Editing a minibinder against an SCP2 domain-containing protein

The target is an SCP2 domain-containing protein from Actinomycetes: MTPAVLRDLVNADEALVRRGRLVRGTVRIDVGGERWYLTIEQGRIAEAGTEVPGGAQTRLSLSAGQEEWDAFWEAEPRPGHHDLMALLRRRVLTVEGDTHLFMSHLRYIKDVLEKPRSVATRRIPS

The starting design is a 64-residue minibinder: MSEQERIVNEYVEHFATLHHILGLSEEELMRFLAVEAVAEADSKEEAVELFEETFEKLQKKLNQ

A model of the two together, with the target as the first chain:
């Protein structure tokens, strides 16, 4: 999974883009030691990469270890790993910056971050 | 469970969690929920319905 693939997945979902129409600014996602910068313009991801965007300040950052993101991005995540609120409750997700942006657009942010599941390899059912 | 009921329950869980973790007041939760409802809905009528149903369930949950 890369920031560019995440951008393409999000931007292809017109309903998701519409739902995020009040969201603008750069959001940083810390995936273990790697930083993803998503520049959002009215719900669309205009830029996505690992380099700090020129001239834009990060409004919000969401940080978790690689193992937590790996579990969250499984096609069918286990209970406690499938919901950003569960990650917050377990204190394995840190949210910093404009927390009002996060709290006002929880479902948009959640659905953006869940997009990698749509291309994840399914587990064999037991 | 209908799609709307699923969305409502998700918001109730999210905001109850934020109240518990961050101590947000009922007024603060109402403001954030209003923004979510407007963004989620396809019409004014849907936004009002989503807000009212979610806030009612949230209040019941927080009074437990």
């Amino acid at each position: 999974m890369t920031p560019a693939v995440l951008r393409d997945l999000v931007n292809a979902d017109e309903a998701l883009v519409r739902r995020g129409r009040l969201v603008r600014g750069t959001v940083r996602i810390d995936v273990g030691g790697e930083r993803w910068y998503l520049t959002i313009e009215q719900g669309r991801i205009a830029e996505a990469g690992t380099e700090v965007p020129g001239g834009a300040q990060t409004r919000l950052s969401l940080s978790a270890g690689q193992e937590e993101w790996d579990a969250f991005w499984e096609a069918e995540p286990r209970p406690g790993h499938h919901d950003l609120m569960a990650l917050l409750r377990r204190r394995v997700l840190t949210v910093e910056g404009d927390t009002h942006l996060f709290m006002s657009h929880l479902r948009y942010i959640k659905d953006v971050l869940e997009k990698p599941r749509s291309v994840a390899t399914r587990r064999i059912p037991s | 469970m209908s799609e709307q009921e699923r969305i409502v329950n998700e918001y109730v869980e999210h905001f109850a969690t934020l109240h518990h973790i961050l101590g947000l007041s009922e007024e603060e939760l109402m403001r954030f929920l209003a923004v979510e409802a407007v963004a989620e809905a396809d019409s004014k009528e849907e936004a009002v319905e989503l807000f009212e149903e979610t806030f009612e369930k949230l209040q019941k949950k927080l009074n437990q």

The target site has a hydrophobic patch formed by M85, L88, M103 and L106, along with the positively charged R18, R19, R21, R89, R107 and K110. The binder meets it mainly with two helices. All structures and binding outcomes here are computed, not measured. Each mutant is made from and compared with the best design so far, called the reference.

What do E36Q/A39G do in helix 2? The binder's E36 lies against target S104, H105 and L106 and hydrogen-bonds to the backbone of L106 and R107. The backbone of A39 bonds to target R21.

Result: The pair is predicted to be harmful. G39 keeps its bond, but Q36 bonds to the backbone of target M103 and S104 instead. Glutamate, a strong hydrogen-bond acceptor, may suit this stretch better.

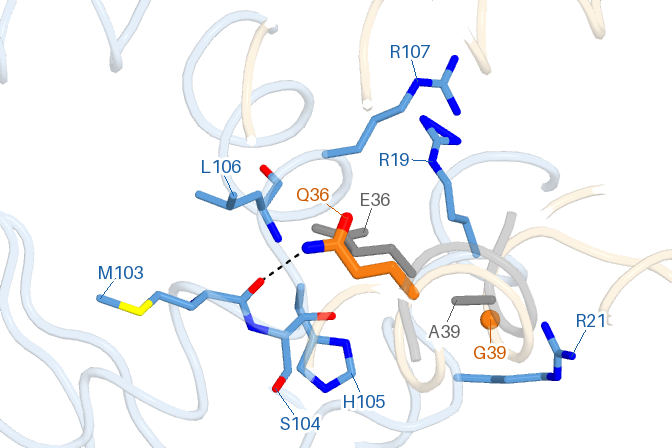
E36Q/A39G near target R21 and M103 to R107, with old side chains gray, new ones orange and target residues blue. In every panel, a dashed line is a polar contact in that particular model; the text counts only contacts that most of the models share.

What if A39G comes with a different partner, as I21L/A39G? In helix 1, I21 rests against target L88 and R89.

Result: A predicted gain, and the new reference. Both positions keep their contacts, binder L24 now reaches target M103, and E36 trades its bond to target R107 for one to the H105 backbone. Leucine may fit the patch better, though neither edit is tested alone.

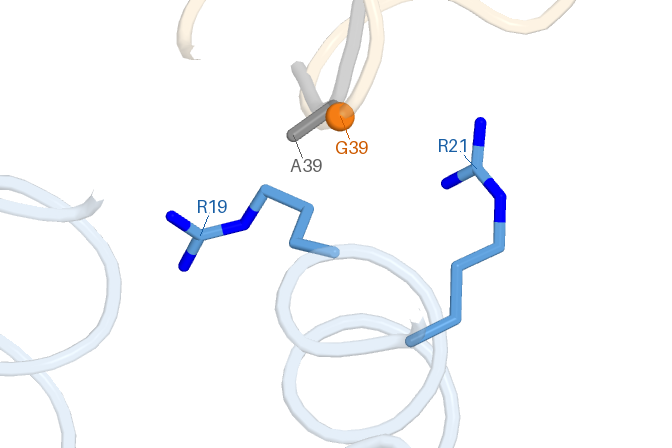
A39G beside target R19 and R21.

How does G39K/A41H fare? Both old residues hydrogen-bond through their backbones, G39 to target R21 and A41, in the following loop, to target R18.

Result: A large predicted loss, with no reliable placement of the binder. Lysine may be repelled by the nearby target arginines, or either larger side chain may crowd them.

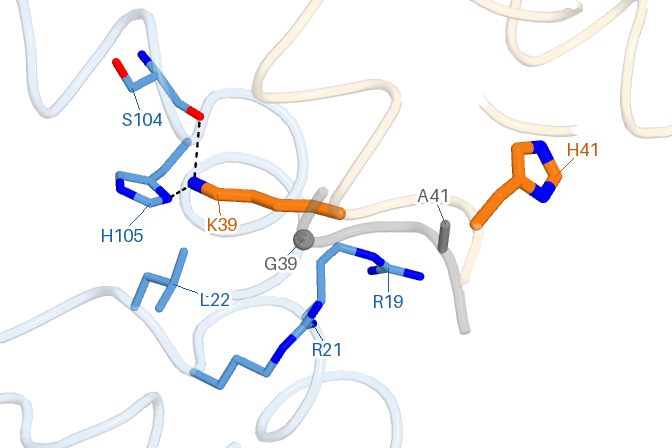
G39K/A41H near target R19, R21 and L22.

What about I7Y/F32M? I7 in helix 1 touches target R107, while F32 in helix 2 covers target H100, M103 and S104.

Result: This mutant is predicted to be very harmful. Its bound arrangement is too uncertain for contacts to explain why.

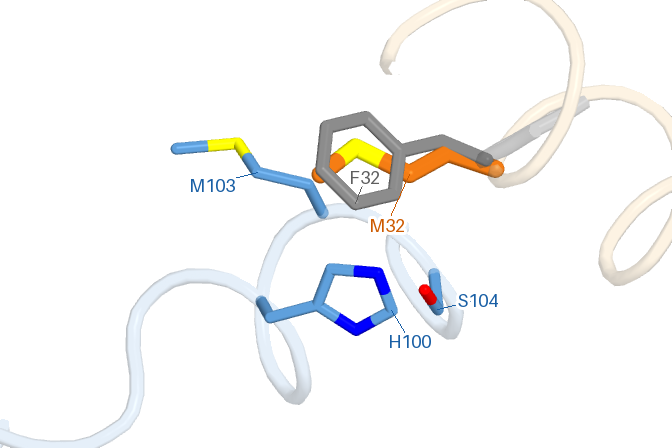
F32M beside target H100, M103 and S104.

What happens when that same ring gains a hydroxyl, in E3R/F32Y? The binder's E3 has no lasting contact with the target.

Result: The edits are predicted to be harmless, about level with the reference, and are not kept. Y32 preserves the packing and adds a hydrogen bond to target H100, with no evident benefit.

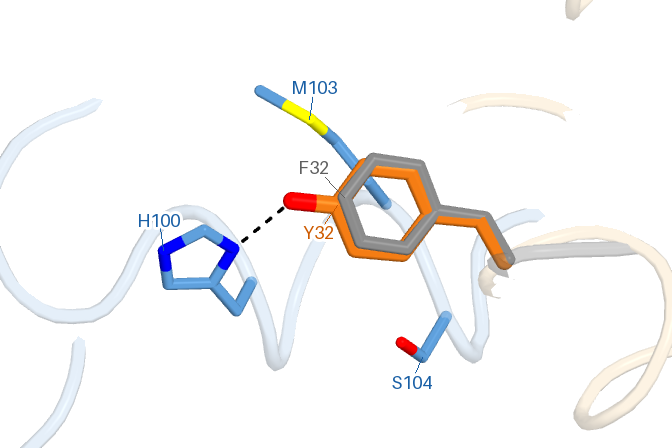
F32Y beside target H100, M103 and S104.

And how does E3Y/F32V do at the same two positions?

Result: The predicted loss is large. Y3 only grazes target R107. V32 keeps the same neighbors, but binder F15 and L18 lose target L106, and L21 loses target R89. A small side chain at 32 may change how the whole binder sits.

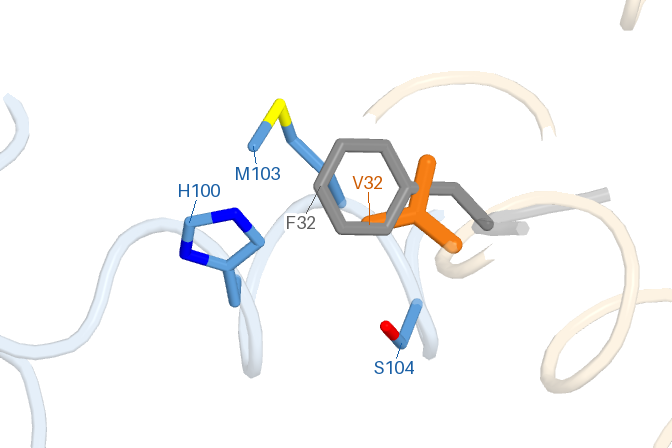
F32V with target H100, M103 and S104.

What does V35Q/E36K do? V35 touches target S104, and E36 hydrogen-bonds to the backbone of target H105 and L106.

Result: It is predicted to be very harmful, and no dependable complex emerges. Lysine cannot accept hydrogen bonds as glutamate does and brings positive charge near target R107, a plausible cause.

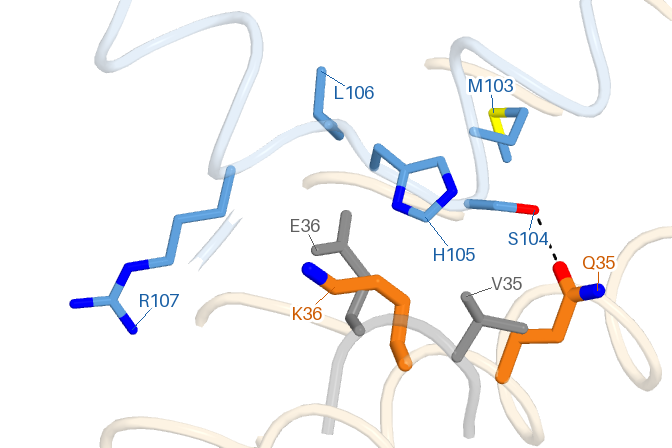
V35Q/E36K along target M103 to R107.

How about F15V/L21M in helix 1? F15 sits against target L106, and L21 against target L88 and R89.

Result: A large predicted loss, with the binder's position unresolved. Valine may be too short to reach L106, although the methionine could also contribute.

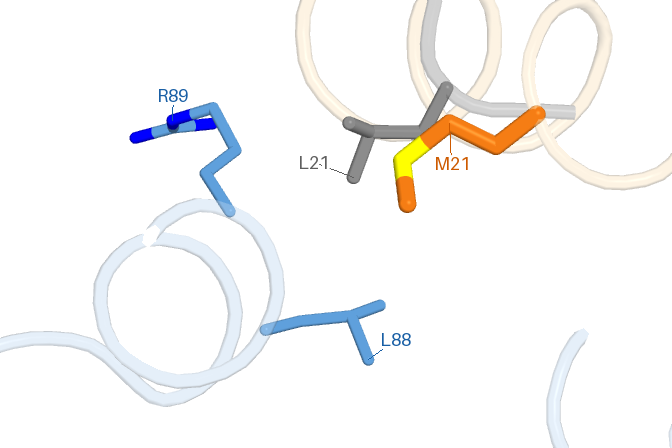
L21M beside target L88 and R89.

What comes of V35L/E40D? V35 contacts target S104, while E40 forms salt bridges with target R19 and R107.

Result: Together they are predicted to be very harmful. Both positions keep those contacts, but binder A41 loses its bond to target R18. The bulkier leucine may nudge helix 2, though the contacts hardly explain so large a loss.

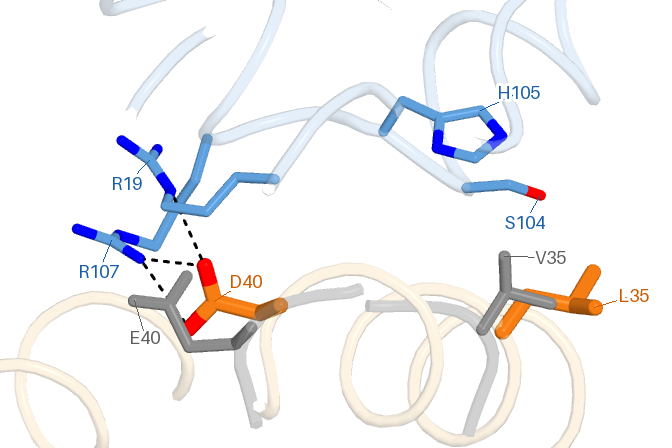
V35L/E40D near target R19, S104 and R107.

Does V38I/D42E change anything? The backbone of V38 bonds to target R21, and D42 in the loop makes a salt bridge with target R18.

Result: Little predicted change, so the reference stays. I38 keeps the backbone bond, and E42 touches R18 without the salt bridge, suggesting that this bridge is dispensable.

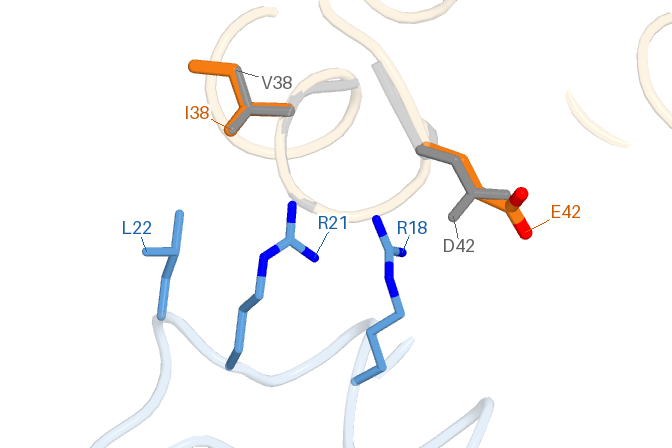
V38I/D42E near target R18, R21 and L22.

What is the effect of E10I/Y11R? In helix 1, E10 forms salt bridges with target R107 and K110, and Y11 leans on R107.

Result: The predicted loss is large, and the binder cannot be placed with confidence. Removing an acid and adding an arginine probably turns attraction into repulsion.

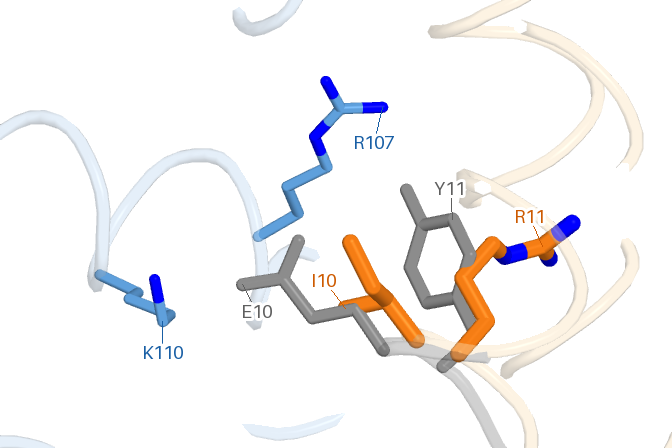
E10I/Y11R facing target R107 and K110.

Where does F15Y/D42Q lead? F15 contacts target L106, and D42 pairs with target R18.

Result: The pair is predicted to be helpful and becomes the reference. Y15 stays against L106 and adds a hydrogen bond to the backbone of target M103, while Q42 only brushes R18. The new bond is a likely contributor, though the edits are not separated.

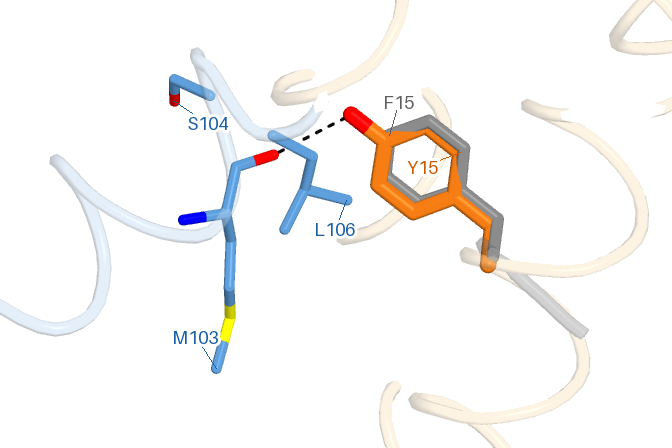
F15Y beside target M103, S104 and L106.

How does L18F/E36Q perform? L18 touches target M85 and L106. E36 lies along target S104 to L106, bonding to the backbone of L106.

Result: A predicted loss. F18 additionally reaches target F102 and M103, and Q36 gains hydrogen bonds, but binder Y15 loses target L106 and L21 loses target L88. The larger ring may displace its neighbors, so extra contacts need not mean a better fit.

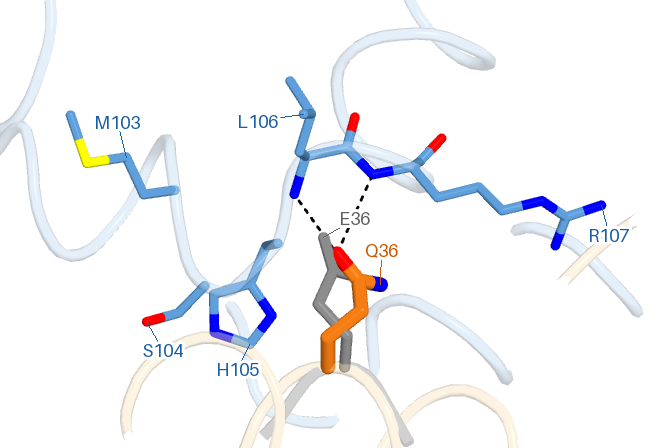
E36Q along target M103 to R107.

What about L21A/G39F? L21 rests on target L88 and R89, and the backbone of G39 bonds to target R21.

Result: This is predicted to be very harmful, leaving no trustworthy model of the complex. Alanine may leave a gap, and phenylalanine may be too bulky for the close approach to R21.

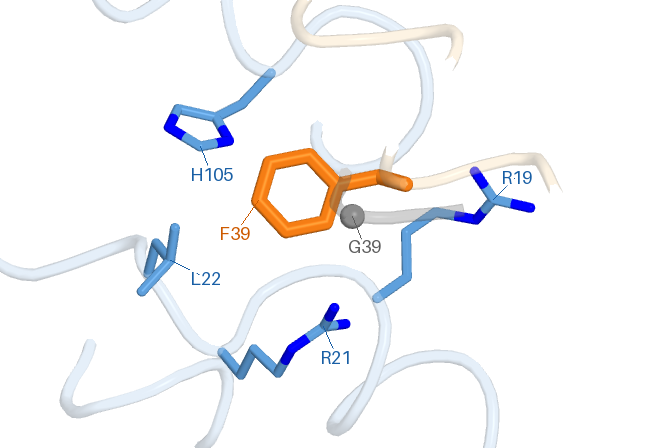
G39F near target R19, R21, L22 and H105.

What follows from F32I/E36Q? F32 covers target H100, M103 and S104, and E36 holds the adjoining target stretch through L106.

Result: A large predicted loss. I32 retains only M103, Q36 makes just glancing contacts, and binder Y15 and L18 both lose target L106. Helix 2 seems to loosen, disturbing helix 1 as well.

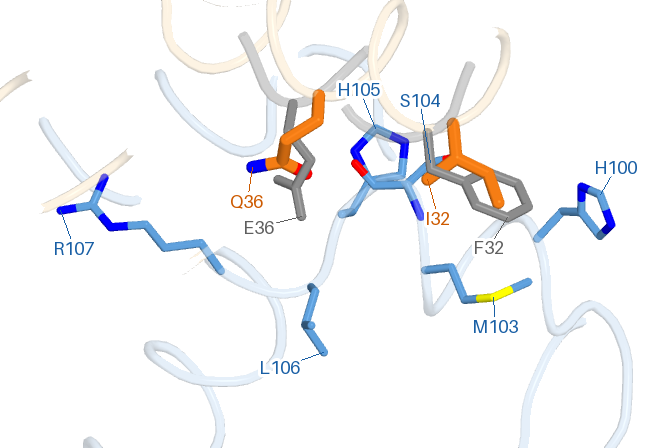
F32I/E36Q near target H100 and M103 to R107.

What if two acids are shortened, as E13D/E40D? E13 in helix 1 scarcely reaches target R89, while E40 pairs with target R19 and R107.

Result: A predicted gain, and both edits carry forward. D13 forms a salt bridge with R89 despite lying near the like-charged target D83, and D40 keeps its bridges. Binder H14 gains target L106, and E36 gains packing against target R107 and a backbone-to-backbone bond with S104. Since E40D also appears in the unfavorable V35L/E40D, its partner edit seems to matter.

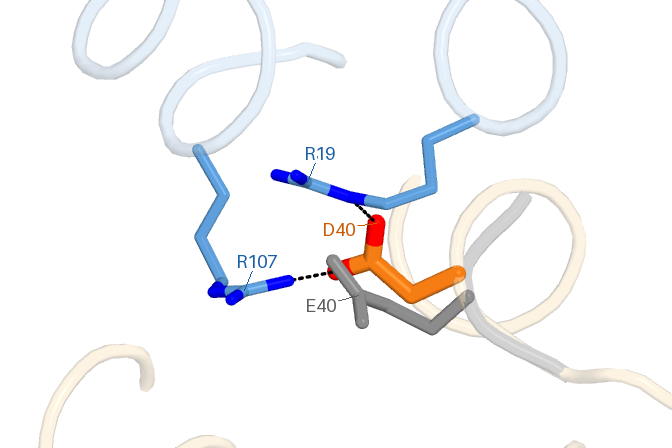
E40D with target R19 and R107.

What happens when position 40 returns to glutamate, in A34L/D40E? A34 has no consistent target contact, and D40 bridges target R19 and R107.

Result: The mutant is predicted to be harmful. E40 keeps the salt bridges, but the contacts just gained by binder H14 and E36 disappear. The shorter acid may seat this version of the binder better, though A34L could also be responsible.

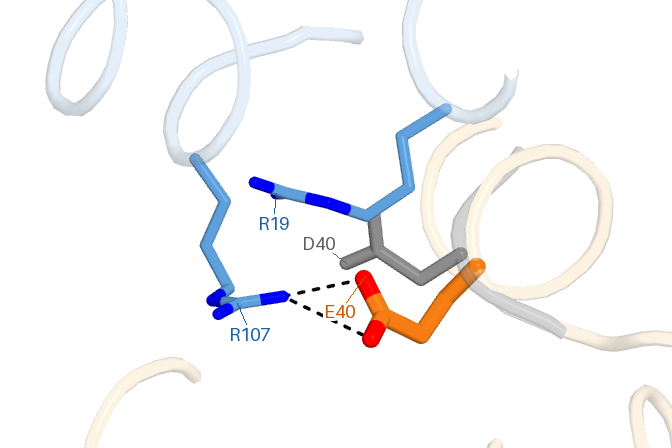
D40E with target R19 and R107.

How does L21K/L24A turn out? L21 lies against target L88 and R89, and L24, in a loop, touches target M103.

Result: The predicted loss is large. A24 still touches M103, but K21 loses L88 and sits near target R91. Lost hydrophobic packing and charge repulsion are likely reasons.

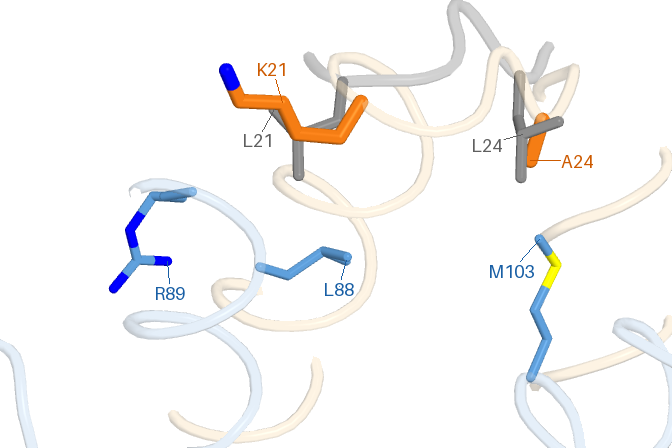
L21K/L24A near target L88, R89 and M103.

The best design carries E13D/F15Y/I21L/A39G/E40D/D42Q, a large predicted gain over the start, with a confidently modelled interface: MSEQERIVNEYVDHYATLHHLLGLSEEELMRFLAVEAVGDAQSKEEAVELFEETFEKLQKKLNQ

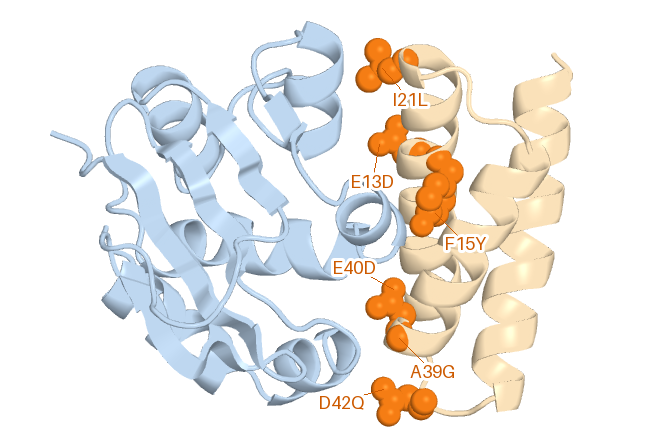
The final complex, with the target pale blue, the binder pale orange and side chains that differ from the start as orange spheres.

The predictions favor a binder that covers the target's hydrophobic patch with well-fitted side chains. That means leucines at 18, 21 and 24, an aromatic ring at 32, and a tyrosine at 15 that both touches target L106 and bonds to the M103 backbone. Around the patch they favor acids: E10 for target R107 and K110, D13 for target R89, D40 for target R19 and R107, and E36 for the target backbone at L106 and R107. Binder positions 38, 39 and 41 work through their backbones, with small residues favored at 39 and 41, while position 42 needs no salt bridge.

Because the edits come in pairs, the warnings are inferences. The predictions argue against positive charge at binder positions 11, 21, 36 and 39, replacing E36, removing the rings at 15 and 32, and adding bulk at 18, 35 or 39.